The binder covers a patch of peptide methionine sulfoxide reductase MsrA, from Bacteroidales, where several stretches of chain meet: the N-terminal helix and the loop after it, a central loop leading into a helix, and a tyrosine-bearing segment toward the C-terminus. Nonpolar side chains lie among acidic ones across this surface.

Target sequence: MIKAAIEKCSQVDIYHAPEDCSIEVGIFACGCFWGAQHQFQKQPGVLNTLAGYTGDKEAFPSYADVRGHKTHHVEAVIVEFNPQQVSYESLCKLFFEIHDPAQTDGVGPDLRPQYRSCIFYRNESQKQTAEHVTELLRSKGDEVNTLLLPEETFYIGEAYHQHYYEKTDGEPYCHLRTKKF

The starting design is a 75-residue minibinder that approaches with its N-terminal loop, helix 1 and helix 3.

Starting sequence: QHPPYIPSDAREDLSRLSISLAALAAFAPEDYRERARAAIRKVEEWDENDAEQHYRIYREALDLLREIYNYLASQ

All structures and binding outcomes here come from prediction, and none has been measured. Each candidate is built from, and compared with, the best design so far, called the reference.

Candidate 1 changes Asp9 and Asp13 in binder helix 1, and Ala73 in helix 3, to Phe. Following these mutations, the complex shows greatly impaired predicted binding. Binder Asp9 had formed a salt bridge with target Lys167, and binder Asp13 a hydrogen bond to the backbone of target Ala159. Phenyl rings can replace neither, a plausible cost, although the candidate has no reliable bound structure to inspect.

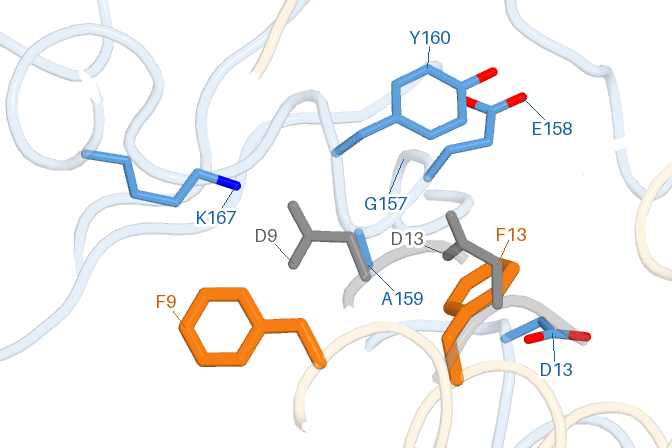
Asp9 to Phe and Asp13 to Phe near target Ala159, Tyr160 and Lys167, with old side chains gray, new ones orange and target residues blue. Dashes in these pictures mark polar contacts in a single prediction; the text goes by what most predictions agree on, which may be fewer bonds.

Candidate 2 changes Ser20 to Trp and Ala23 to Met in helix 1. For predicted binding, the pair is detrimental. In the reference, Ser20 hydrogen-bonds to target Asp13 and Ala23 rests against target Lys8. The new placement is uncertain, but small residues lying this close to the target may leave little room for larger ones.

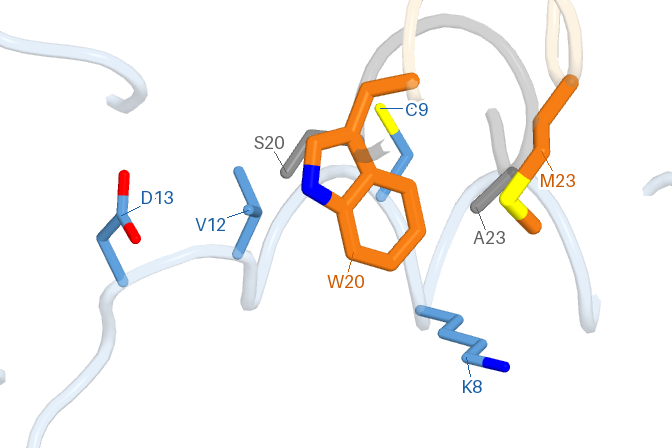
Ser20 to Trp and Ala23 to Met beside target Lys8, Cys9 and Asp13.

Candidate 3 combines Asp9 to Leu, Asp13 to Thr, Glu52 to Asp and Ala73 to Leu. Within the binder, these changes increase predicted affinity, and the candidate becomes the reference. Leu9 gives up the salt bridge and instead lies against target Tyr160 and Lys167. Thr13 keeps the backbone hydrogen bond to target Ala159 while reaching Tyr160. Leu73 meets target Lys3, whereas alanine only grazed Ile2, and position 52 stays off the interface. Added nonpolar contact and less negative charge near target Glu158 may both help, but no mutation is isolated.

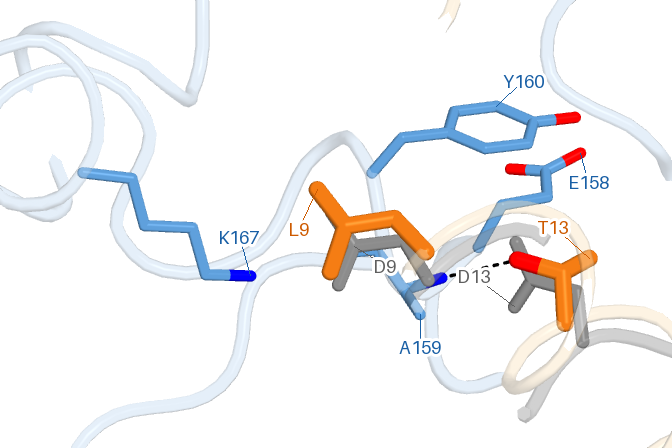
Asp13 to Thr and Asp9 to Leu with target Glu158, Ala159, Tyr160 and Lys167.

Candidate 4 carries Pro3 to Val, Arg16 to Asn, Ser20 to Arg and Tyr69 to Ile. Predicted affinity after these mutations is sharply reduced, and no dependable complex emerges. Binder Pro3 had nestled among target Trp34, Tyr160, His161 and Tyr164. Arg16 had bonded to the target backbone and, like Ser20, to Asp13, while Tyr69 covered target Ile6, Ala59 and Phe60. With all three binding segments altered, the loss cannot be traced to one.

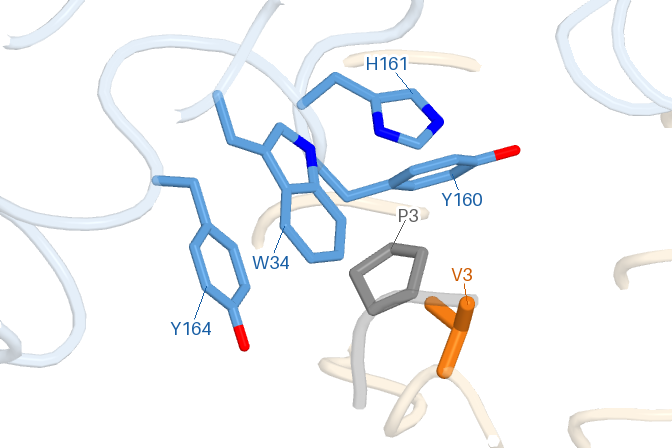
Pro3 to Val, overlaid on the reference pose, among target Trp34, Tyr160, His161 and Tyr164.

Candidate 5 introduces Ala10 to Glu, Leu24 to Val and Leu73 to Phe. Following these changes, modelled binding is severely impaired, with no trustworthy placement. Ala10 had skimmed target Tyr160, Leu24 had touched Ile6, and Leu73 had touched Lys3. Valine is shorter than leucine and less suited to a helix, though the added charge or ring could equally be responsible.

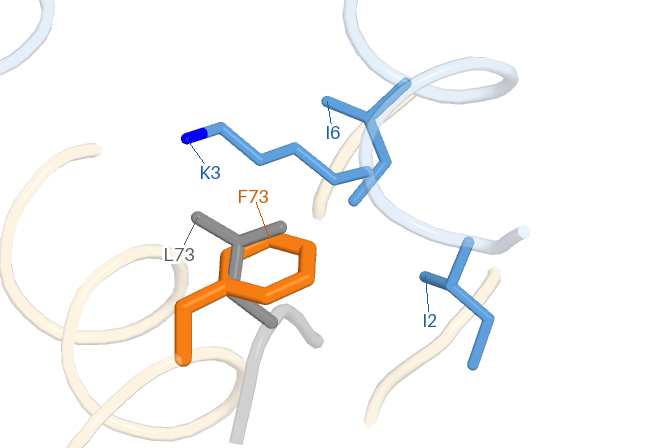
Leu73 to Phe beside target Ile2, Lys3 and Ile6.

Candidate 6 changes Leu17 to His in helix 1, and Tyr58 to His and Arg59 to Gln in helix 3. For predicted binding, the combination is strongly beneficial, and it becomes the reference. Leu17 hardly reached target Asp13, whereas His17 hydrogen-bonds to it, giving the carboxylate a polar partner. His58 stays against target Glu158 without tyrosine's hydrogen bond. Gln59 only brushes target Ser62 and Asp65, where arginine had a hydrogen bond and a salt bridge. His17 offers the simplest explanation, but the contacts alone do not account for so large a gain.

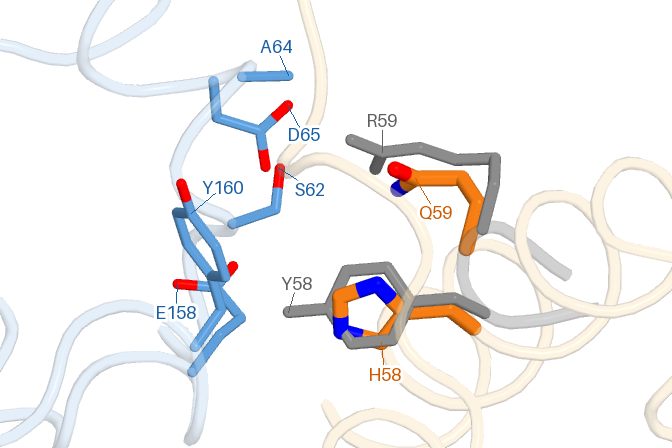
Tyr58 to His and Arg59 to Gln facing target Ser62, Asp65 and Glu158.

Candidate 7 changes Leu65 to Phe and Leu72 to Val. Within binder helix 3, these mutations greatly decrease expected affinity. The leucines had contacted target Phe60 and Ile6, respectively. The bound geometry is now unclear, but both replacements are also nonpolar, which suggests that shape matters here.

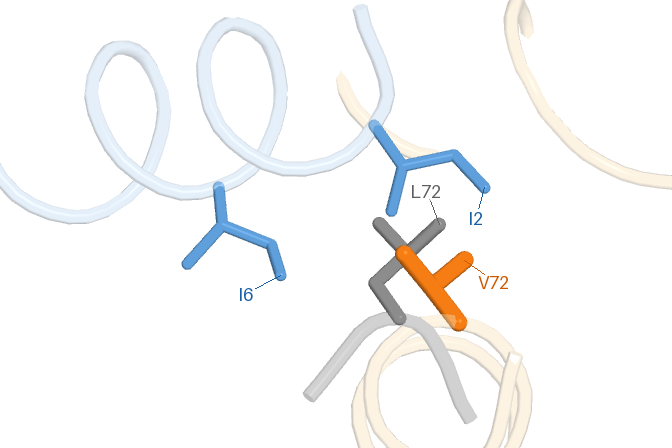
Leu72 to Val next to target Ile2 and Ile6.

Candidate 8 changes Leu65 to Tyr and Arg66 to Tyr. Computed affinity afterward is far lower, and the binder finds no convincing position. Besides Leu65's contact with target Phe60, the reference has Arg66 pairing with target Glu58 and Asp65 and bonding to the backbone of Ala59 and Phe60. Tyrosine lacks the positive charge and multiple hydrogen-bond donors that seem to suit this site.

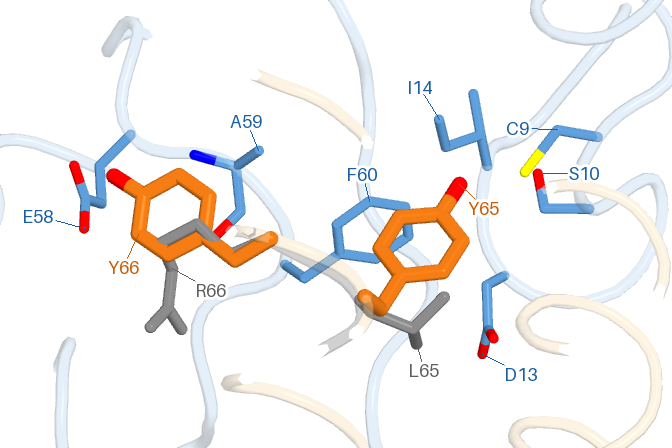
Arg66 to Tyr and Leu65 to Tyr, overlaid on the reference pose, near target Glu58, Ala59 and Phe60.

Candidate 9 changes Glu12 to Gln and Phe27 to Arg in helix 1. Following these mutations, predicted binding is essentially unchanged, so the reference stays. Position 12 loosens its contact with target Ala159, and position 27 shifts from target Met1 and Ala5 to Cys9. Neither the acid nor the ring appears essential.

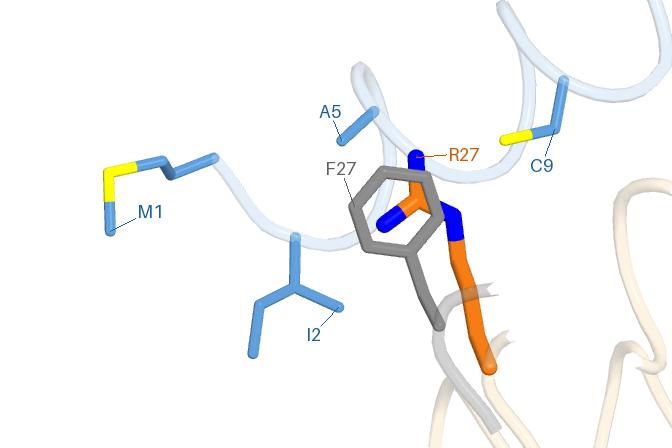
Phe27 to Arg near target Met1, Ala5 and Cys9.

Candidate 10 changes Ser20 to Asn and Gln59 to Asn. For modelled binding, this pair is highly detrimental, leaving the complex poorly defined. Gln59 had made only glancing contact, so suspicion falls on Ser20, whose hydroxyl bonded to target Asp13. Even a modestly larger polar group may fit badly there.

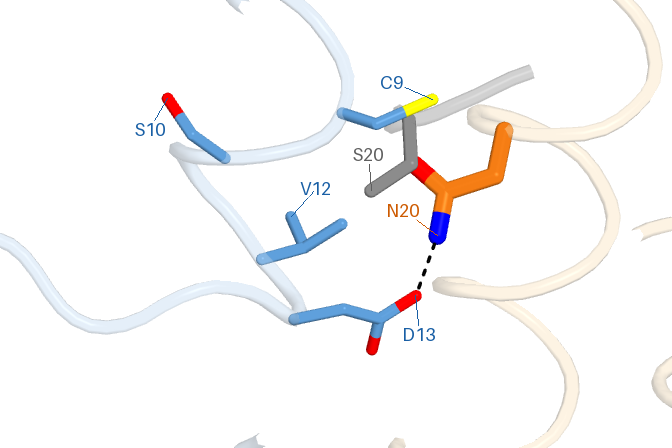
Ser20 to Asn beside target Cys9, Ser10 and Asp13.

Candidate 11 carries Pro4 to Tyr, His17 to Arg, Ser20 to Glu and Phe27 to Leu. Within the binder, this set markedly decreases predicted affinity and yields no credible docking. Pro4 had touched target Tyr160, and Phe27 target Met1 and Ala5. His17 and Ser20 had both bonded to target Asp13, and a glutamate at position 20 would probably repel that acid.

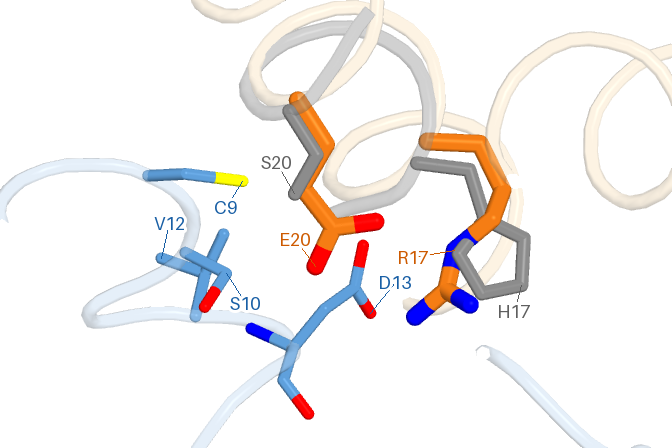
Ser20 to Glu and His17 to Arg, overlaid on the reference pose, near target Val12 and Asp13.

Candidate 12 carries Pro4 to Trp, His17 to Val, Ser20 to Asn and Leu73 to Tyr. Expected affinity after these changes is greatly reduced, and the new contacts cannot be read reliably. Valine cannot reproduce histidine's hydrogen bond to target Asp13, and position 20 grows again. Bulky rings also replace residues that had met target Tyr160 and Ile6, so several causes are possible.

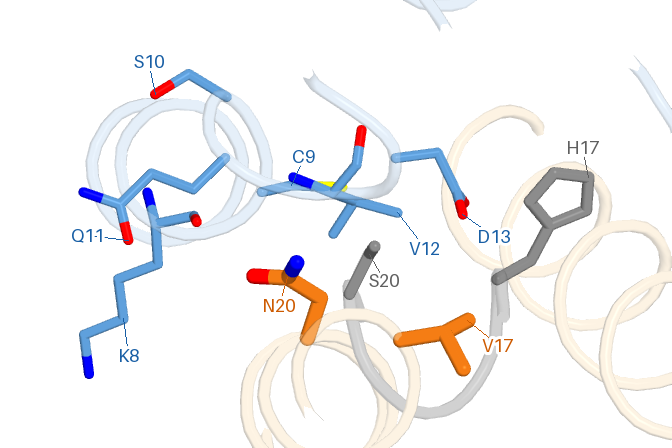
Ser20 to Asn and His17 to Val with target Ser10, Val12 and Asp13.

Candidate 13 changes Phe27 to Leu and, in a binder loop, Glu48 to Pro. Following these mutations, the complex shows improved predicted binding, and both are carried forward. Leu27 keeps contact with target Met1 but releases Ala5. Elsewhere, binder His2 gains contact with target Tyr63 and Tyr160, and Pro3 with Tyr164. Position 48 has no lasting target contact before or after. Proline might stiffen its loop, but the local contacts do not explain the gain.

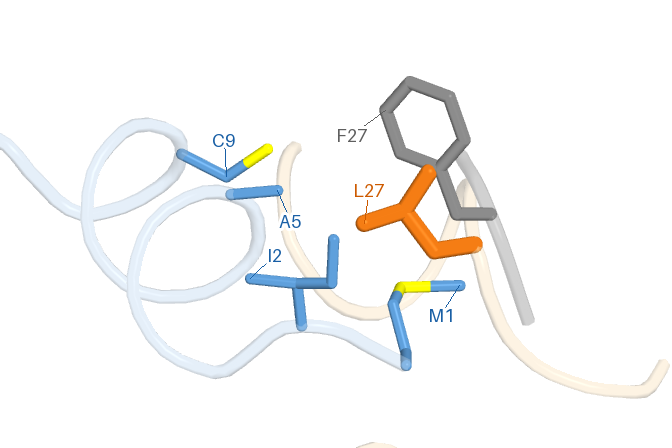
Phe27 to Leu near target Met1, Ala5 and Cys9.

Candidate 14 changes Ile6 to Asn in the N-terminal loop and Leu24 to Met in helix 1. Within the binder, the pair increases computed affinity and gives a new reference. Leu24 had touched target Ile6 and Phe60, whereas Met24 keeps only Phe60, and nearby Leu27 now reaches target Cys9. Flexible methionine may let the helix settle more comfortably. Binder position 6 makes no steady contact in either form, but it could contribute indirectly.

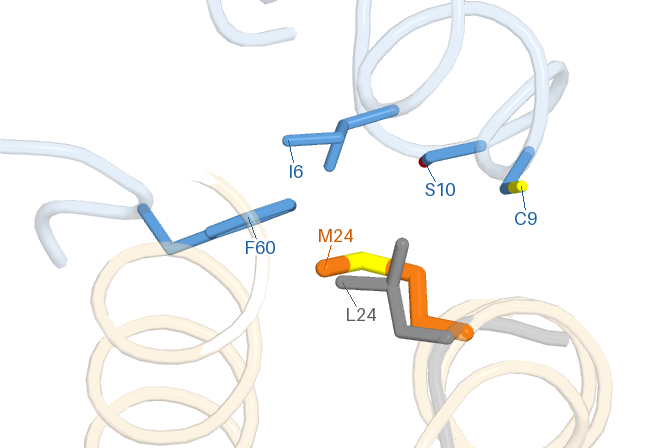
Leu24 to Met among target Ile6, Cys9 and Phe60.

Candidate 15 changes His2 to Leu and Leu9 to Asp. Predicted affinity afterward is about the same, and neither mutation is kept. Leu2 retains contact with target Tyr63 but loses Tyr160, as does the hydrogen bond from binder His54. Asp9 still lies against target Ala159 and Tyr160 and restores the salt bridge to Lys167. Position 9 seems to accept either packing or charge pairing, although opposing effects could be cancelling.

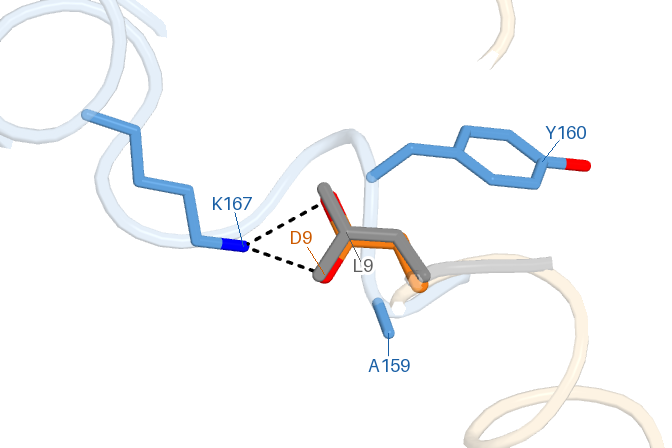
Leu9 to Asp with target Ala159, Tyr160 and Lys167.

Candidate 16 changes Gln59 to Arg and Leu73 to Arg. For predicted binding, the pair is strongly detrimental. In the current reference, Gln59 hydrogen-bonds to target Ser62 and Asp65; Arg59 keeps the first bond and forms a salt bridge with Asp65. Arg73, however, scarcely reaches target Ile6, where leucine covered both Lys3 and Ile6. Binder Leu27 also leaves target Met1, and Ser20 loses its bond to target Ser10. Looser contact along the target's N-terminal stretch may outweigh the salt bridge.

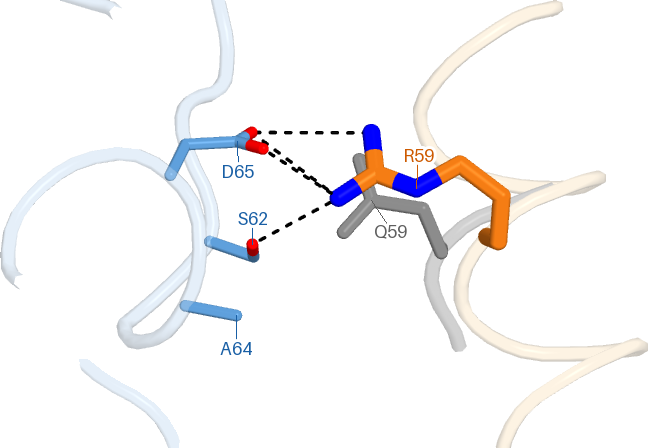
Gln59 to Arg facing target Ser62, Ala64 and Asp65.

Candidate 17 combines Arg16 to Met, His58 to Asp and Leu73 to Glu. Within the binder, these changes greatly decrease modelled affinity. Met16 still touches target Val12 and Ile156, but forfeits arginine's salt bridge to Asp13 and its bonds to the backbone of Val12, Ile156 and Gly157. Asp58 places a negative charge beside target Glu158, to which histidine had been hydrogen-bonded, and Glu73 keeps target Lys3 but loses Ile6. Lost polar bonds and charge repulsion probably both contribute.

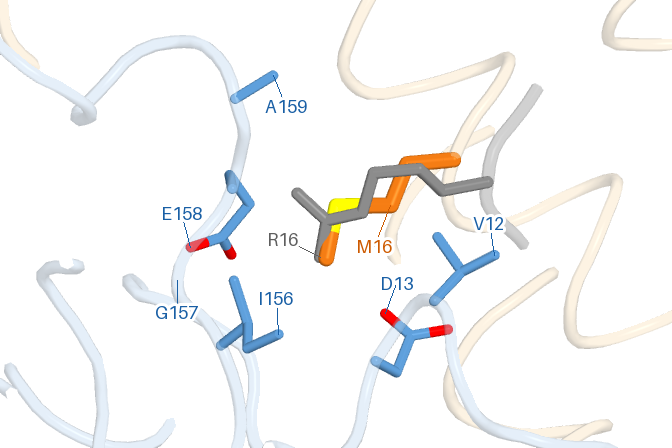
Arg16 to Met among target Val12, Asp13, Ile156 and Gly157.

The best design is candidate 14, predicted to bind far better than the starting design, with a confidently modelled interface. It accumulates the mutations of candidates 3, 6, 13 and 14.

Final sequence: QHPPYNPSLARETLSRHSISLAAMAALAPEDYRERARAAIRKVEEWDPNDADQHYRIHQEALDLLREIYNYLLSQ

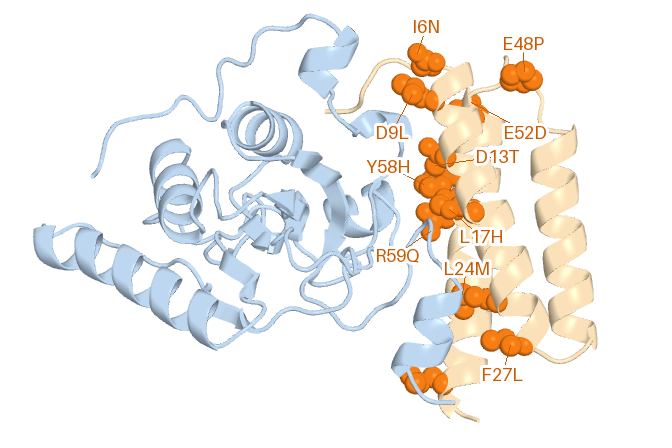
The whole final complex, with the target pale blue, the binder pale orange and side chains that differ from the start as orange spheres.

The predictions favor a polar center built around target Asp13. Binder Arg16 pairs with that acid and ties together separate stretches of target backbone, while His17 and a small Ser20 add hydrogen bonds. Other polar sites are matched by binder Thr13 at the backbone of target Ala159, His58 at Glu158, Gln59 at Ser62 and Asp65, and Arg66 at Glu58 and the adjoining backbone.

Around these bonds, the predictions favor well-fitted packing: binder Pro3 in the aromatic cluster around target Trp34, Met24, Leu65 and Tyr69 against target Phe60, and leucines at 27, 72 and 73 along the target's N-terminal stretch. Binder positions 9, 12 and 27 appear comparatively tolerant.

They disfavor enlarging binder position 20, removing the arginines at 16 or 66, placing an acid opposite target Glu158, and putting aromatic residues at 65 or aromatic or charged ones at 73. Because every mutation is tested alongside others, each of these preferences remains an inference.